Mutating a minibinder against ribosomal protein L7ae

The starting design is a 66-residue minibinder that lays two helices against its target, the 50S ribosomal protein L7ae from Bacillota.

Target: MNSGALWMASKVANTLGLAKRAGFVLVGSKMMDGIRTRKLSAVILATDASERTKKVVNDKCRYYEIPCYEHLSMPELSSALGFSHIAAVGITDEGFAKLAAASIEMR

Starting design: MTKAELQARVHGHQREYLEFMERLGKAAIRKGMSEAETQRIGEAQFDKLQRNILAAIVQYEREQAQ

Structure prediction before any mutation:
């Protein structure tokens, strides 16, 4: 592991927090609605989400052609966004989605 | 400032960052820059992007609290 990979992982979590405060994230039922209406640019799915949750989210994202990335644990995702016990987050902003995807894929 | 105006400011910062990173990548190839130097410059620019976005958010939140 190099410092660049650790820097990117930390920066992804911080960026998600900023995205939420700027009004660019959806969670829970609003996220699921966002998938169906194709208003999301990406979904971040927690690496330790239940297999049932992963299947539901991945199946929906595949059907509606929304990029879905498994990144961050549930504690990390929940802490970054100030929610309790979330397993996934939808990003409505193309700019944040591109930055998050690039950071996740570069490790 | 409205939420829409905040989001537009954020988009402006994101666009400037992405354009900078494209120029950095081209310059790195053209000048033979090391991966470490290129990463350092990119990380500094990303930190600047985050500070700029945070500043816009803080301004918006302060105005909403009045």
């Amino acid at each position: 592991m190099n410092s660049g990979a650790l820097w990117m992982a930390s920066k992804v979590a911080n960026t998600l927090g900023l995205a939420k405060r700027a009004g660019f994230v959806l969670v829970g039922s609003k996220m699921m609605d966002g998938i169906r209406t194709r208003k999301l640019s990406a979904v971040i799915l927690a690496t330790d989400a239940s297999e049932r949750t992963k299947k539901v989210v991945n199946d929906k994202c595949r059907y509606y052609e929304i990029p879905c990335y498994e990144h961050l644990s549930m504690p990390e995702l929940s802490s970054a966004l100030g929610f309790s016990h979330i397993a996934a987050v939808g990003i409505t902003d193309e700019g944040f989605a591109k930055l998050a995807a690039a950071s996740i894929e570069m490790r | 400032m409205t939420k829409a105006e905040l989001q537009a400011r954020v988009h402006g910062h994101q666009r400037e960052y992405l354009e900078f990173m494209e120029r950095l990548g081209k310059a790195a190839i053209r000048k033979g820059m090391s991966e470490a130097e290129t990463q350092r410059i990119g990380e500094a620019q990303f930190d600047k992007l985050q500070r700029n976005i945070l500043a816009a958010i803080v301004q918006y939140e302060r105005e909403q609290a009045q």

On binder helix 1, Q7 hydrogen-bonds to the backbone of target A22, H11 and Q14 bond to target D93, and V10 and Y17 rest on target F96 and L99. On helix 2, I53, L54 and I57 gather around target L18, while D47 and E61 form salt bridges with target K11 and R21.

All structures and outcomes here are computed, and none has been checked by experiment. Each variant is compared with the parent, the best design so far.

1. What does F46→L do on helix 2? Prediction: The variant ranks better and becomes the parent. Phenylalanine lies against target W7 and K11, whereas leucine keeps only K11. The smaller side chain may fit more easily here, though the contacts do not explain the gain.

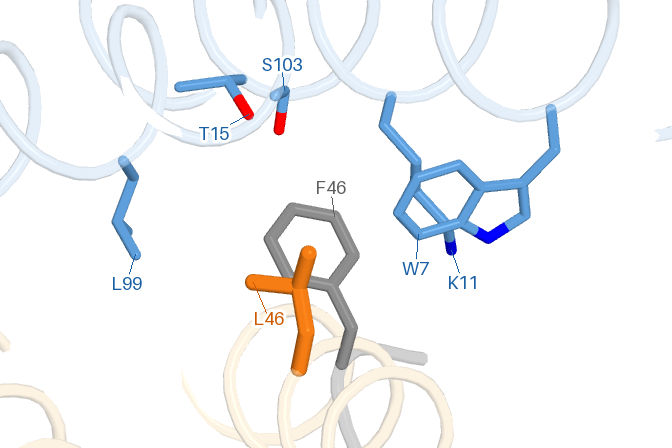
F46→L near target W7 and K11, with the old side chain gray, the new one orange and target residues blue. Dashes in these pictures mark polar contacts in a single prediction; the discussion ignores those that don't recur across predictions.

2. What happens with E61→Y, late in helix 2? Prediction: Predicted affinity falls. Tyrosine trades the salt bridge with target R21 for a hydrogen bond to its backbone, and binder Q50 loses its bonds to target N14 and T15. A negative charge seems the better partner for this arginine.

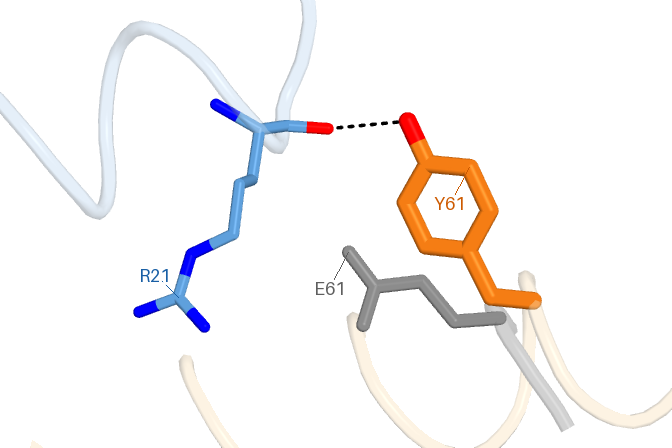
E61→Y beside target R21.

3. How does L54→I fare on helix 2? Prediction: It is predicted to bind more weakly. Both isomers touch target L18, but the binder loses D47's salt bridge and Q50's bonds to target N14 and T15. Isoleucine branches closer to the backbone, which may shift how the helix sits.

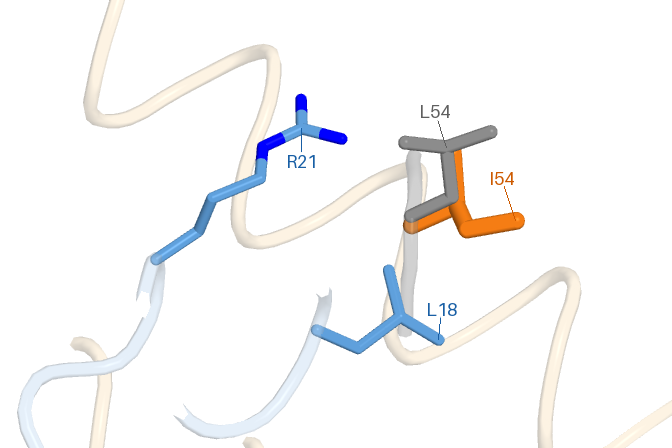
L54→I near target L18 and R21.

4. What comes of E43→I on helix 2? Prediction: The rank is about the same, so the parent stays. Isoleucine keeps glutamate's contact with target W7 and adds M8, while binder Q50 now leans on target K11. Extra hydrophobic contact here appears to count for little.

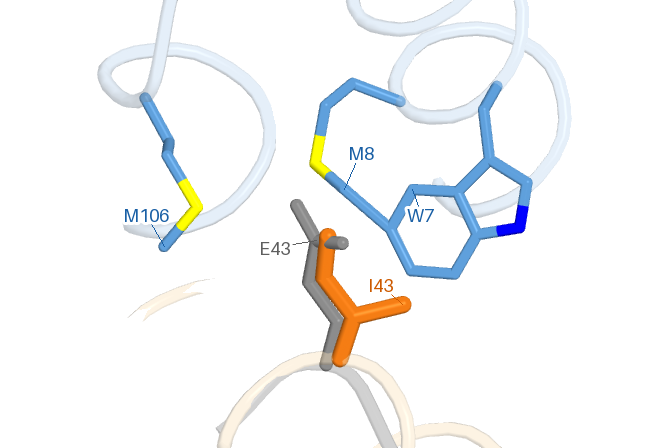
E43→I with target W7, M8 and M106.

5. What does L18→F do on binder helix 1? Prediction: Predicted affinity rises sharply, and this is the new parent. Leucine has no consistent contact with the target, but phenylalanine reaches target G95, K98 and L99. The ring probably covers surface left open by glycine's missing side chain. The gain comes even though binder D47 loses its salt bridge.

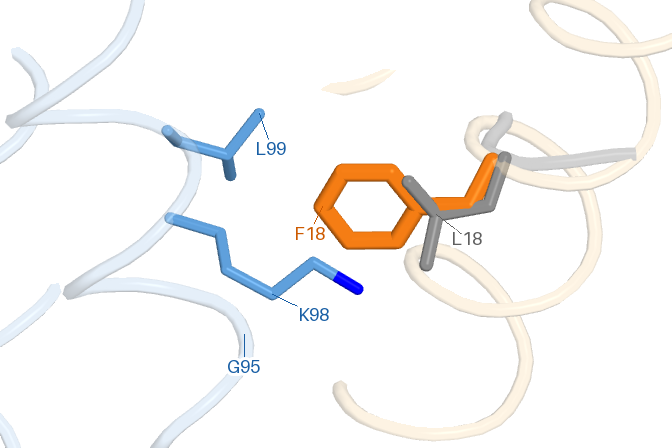
Binder L18→F with target G95, K98 and L99.

6. How does Q50→L fare on helix 2? Prediction: Predicted binding hardly changes, and the mutation is dropped. Leucine gives up the hydrogen bond to target N14, keeps target L18 and adds K11, while binder D47 regains its salt bridge. These changes may offset one another.

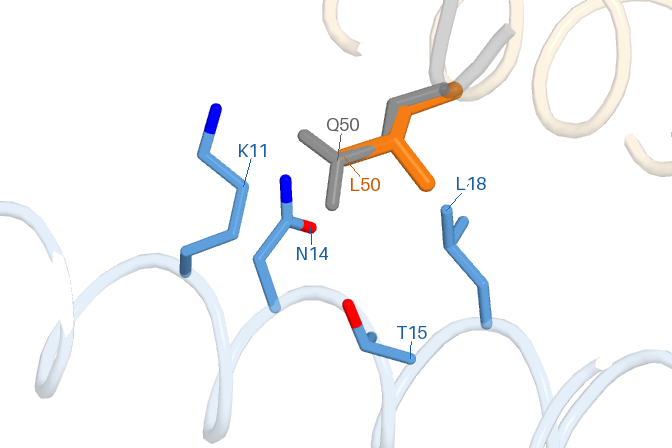
Q50→L among target K11, N14, T15 and L18.

7. What about L54→N? Prediction: It ranks level with the parent and is set aside. Leucine's contact with target L18 gives way to a hydrogen bond from the amide to target R21, and binder D47 and Q50 both engage target K11. The position seems to accept either a nonpolar or a polar partner.

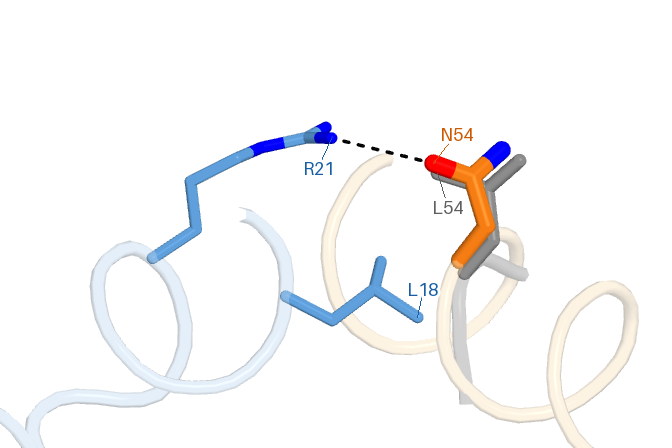
L54→N near target L18 and R21.

8. What follows from Q39→K on helix 2? Prediction: The ranking barely moves, and the parent stands. Glutamine only grazes target M106, while the longer lysine settles against it. This peripheral contact seems to add little.

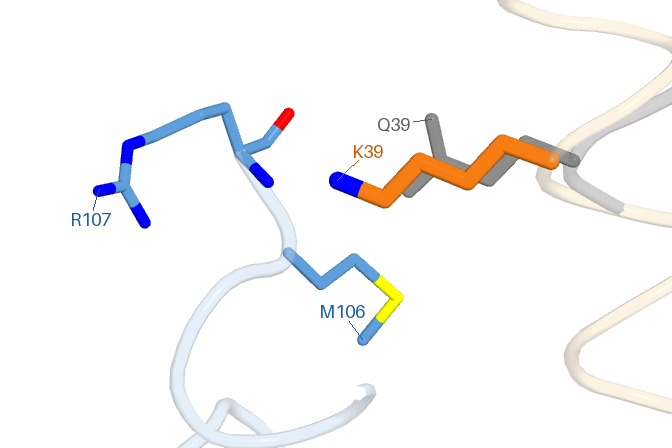
Q39→K near target M106 and R107.

9. How does L46→W compare? Prediction: Predicted affinity holds about steady, and leucine stays. Tryptophan keeps target K11 and extends to L99, S103 and M106. On binder helix 1, K3 and L6 gain contacts around target A22 to F24, but Q7 and Q14 lose their hydrogen bonds and F18 leaves target G95. The bulky ring may displace that helix enough to cancel its own benefit.

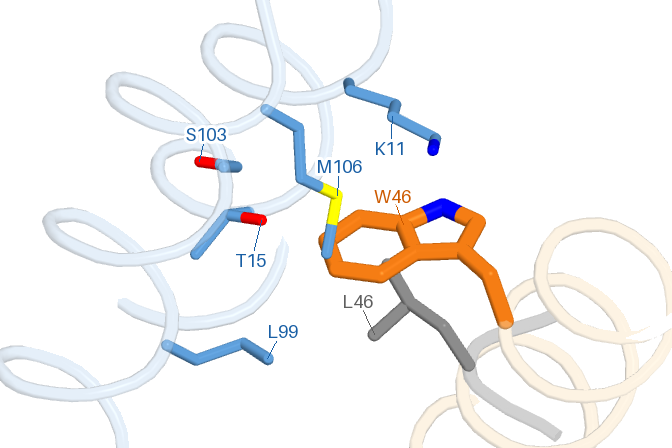
L46→W with target K11, L99, S103 and M106.

10. What does K3→L + L46→F + L54→N do? Prediction: It ranks about even with the parent and is not kept. Binder position 3, early in helix 1, skims target A22 before and after but no longer brushes G23. Binder F46 adds target L99 to K11, and N54 exchanges target L18 for a bond to R21. The separate effects cannot be untangled.

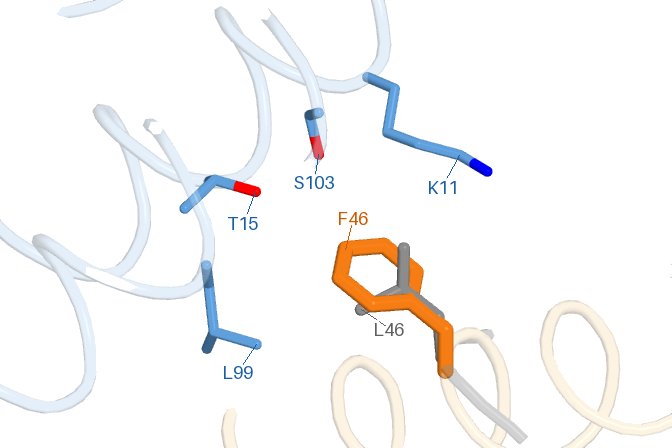
L46→F near target K11, T15, L99 and S103.

11. What happens with E43→N + L49→V + L54→I, all on helix 2? Prediction: The variant ranks far worse. Binder position 43 moves from target W7 to M106, the shorter V49 loses target L99, and I54 still meets target L18. Binder L46 also lets go of target K11, although D47's salt bridge returns. L54→I is suspect, having ranked worse alone, but the blame may be shared.

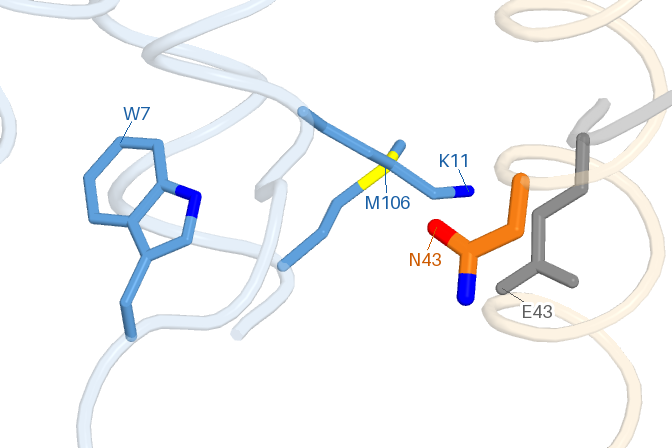
E43→N near target W7, K11 and M106.

12. How does L6→I + F18→Y + E43→K fare? Prediction: It is predicted to diminish binding greatly. On helix 1, binder I6 loses leucine's faint touch on target R21 and A22, and Y18 replaces phenylalanine's nonpolar contacts with hydrogen bonds to the backbone of target G95 and L99. Binder K43 stays on target W7. The hydroxyl may stop the ring from lying snugly, but no variant tests it alone.

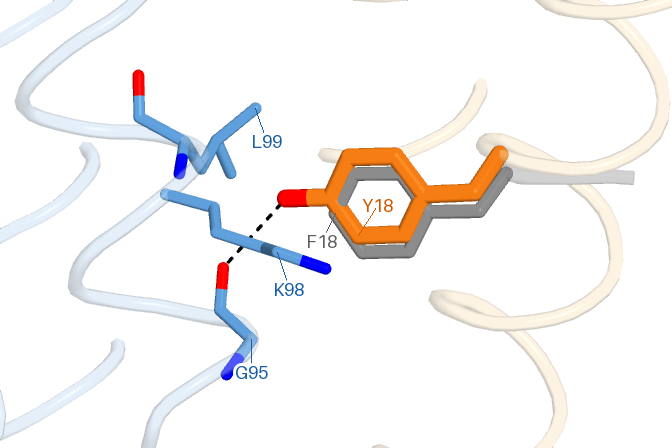
F18→Y with target G95, K98 and L99.

13. What comes of L46→F + L49→V + L54→N? Prediction: The trio is predicted to boost binding and becomes the parent. Binder F46 spreads from target K11 to L99, S103 and M106, while V49 withdraws to the fringe of target L99. Binder N54 keeps target L18 and bonds to R21, and D47's salt bridge is back. Variant 10 shares F46 and N54 without a gain, so the smaller valine may make room for the ring, though that variant also carries K3→L.

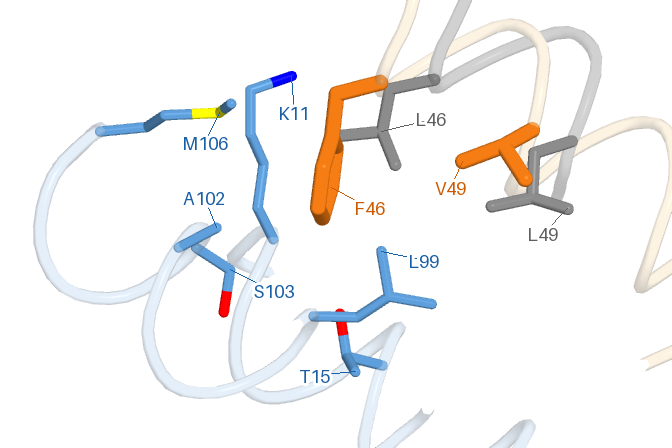
L46→F and L49→V near target K11, L99, S103 and M106.

14. What does K26→A + I41→L + Q50→L do? Prediction: Predicted affinity is essentially unchanged, and none is retained. Binder positions 26 (helix 1) and 41 (helix 2) have no lasting target contact before or after. Binder L50 stays on target L18 but cannot make glutamine's hydrogen bond to T15.

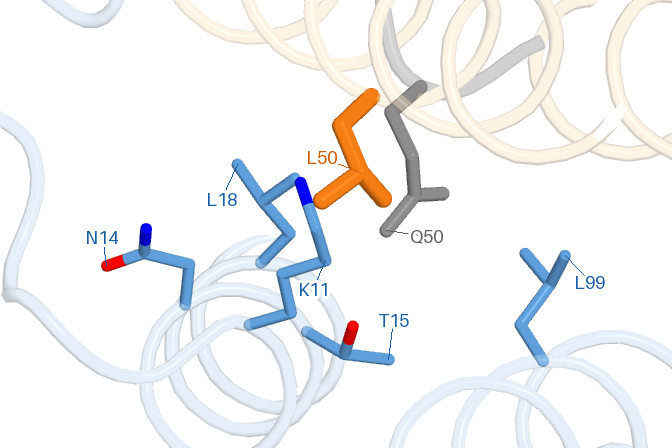
Q50→L near target N14, T15 and L18.

15. What about Q7→R on helix 1? Prediction: The variant ranks worse. Arginine still rests on target F24 but loses the hydrogen bond to the backbone of A22, which binder K3 takes up instead. Glutamine's shorter, neutral side chain probably suits the end of this target helix better.

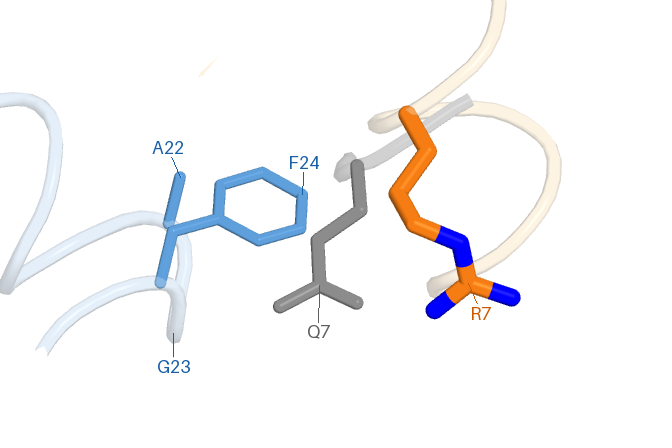
Q7→R with target A22, G23 and F24.

16. How does Q50→L fare alone on the current parent? Prediction: It makes no clear difference and is not adopted. Again the bond to target T15 goes and the contact with target L18 remains, suggesting that this hydrogen bond is dispensable.

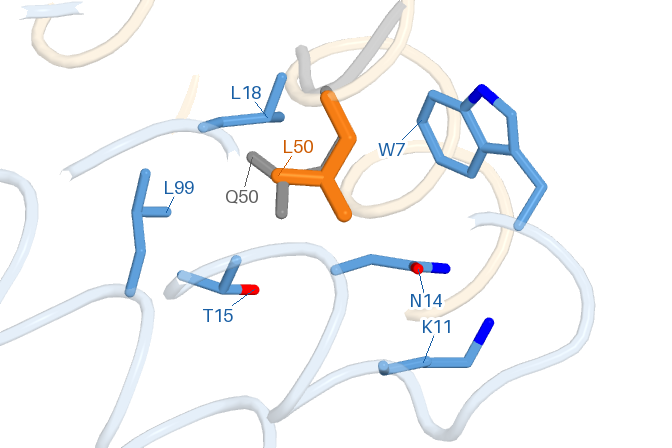
Q50→L with target K11, N14, T15 and L18.

17. What does Q45→E do on helix 2? Prediction: The rank stays much the same, as does the parent. Neither side chain keeps in contact with the target, so the added charge presumably has little to act on.

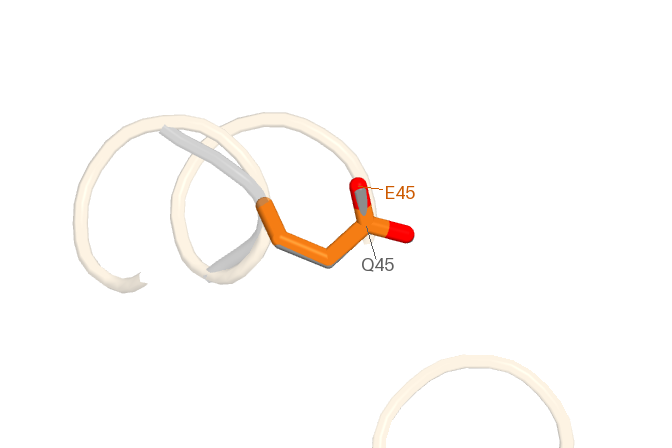
Q45→E, with no target residue close enough to draw.

The best design overall is variant 13, which ranks far better than the start and has a confidently predicted interface. It carries L18→F + L49→V + L54→N, with position 46 back at phenylalanine.

Final design: MTKAELQARVHGHQREYFEFMERLGKAAIRKGMSEAETQRIGEAQFDKVQRNINAAIVQYEREQAQ

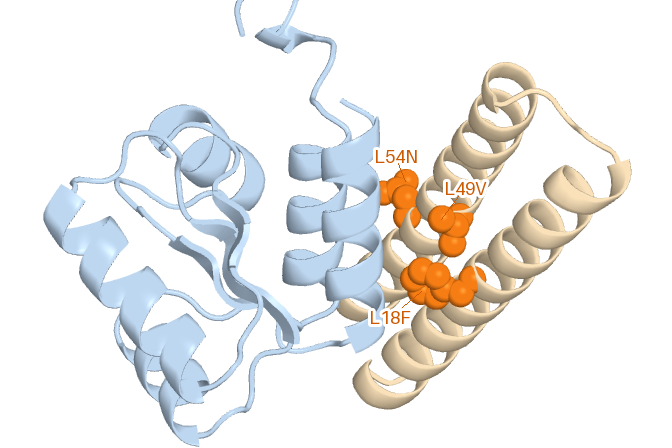
The final complex, with the target pale blue, the binder pale orange and side chains that differ from the start as orange spheres.

What does this target want from a binder? Above all, the predictions favor phenylalanine at binder position 18, against target K98 and L99. They also favor phenylalanine at 46, spanning target K11 to M106, when it comes with valine at 49 and asparagine at 54. Among polar contacts, they prefer glutamine at 7 for the backbone of target A22 and glutamate at 61 for target R21. Binder V10, Y17, I53 and I57 cover the target's hydrophobic F96, L99 and L18, and binder H11 and Q14 bond to target D93, though none of these is tested by mutation.

Binder position 50 accepts glutamine or leucine, and the single mutations at 39, 43 and 45 matter little. The predictions disfavor arginine at 7, tyrosine at 61, isoleucine at 54 and, less certainly, tyrosine at 18.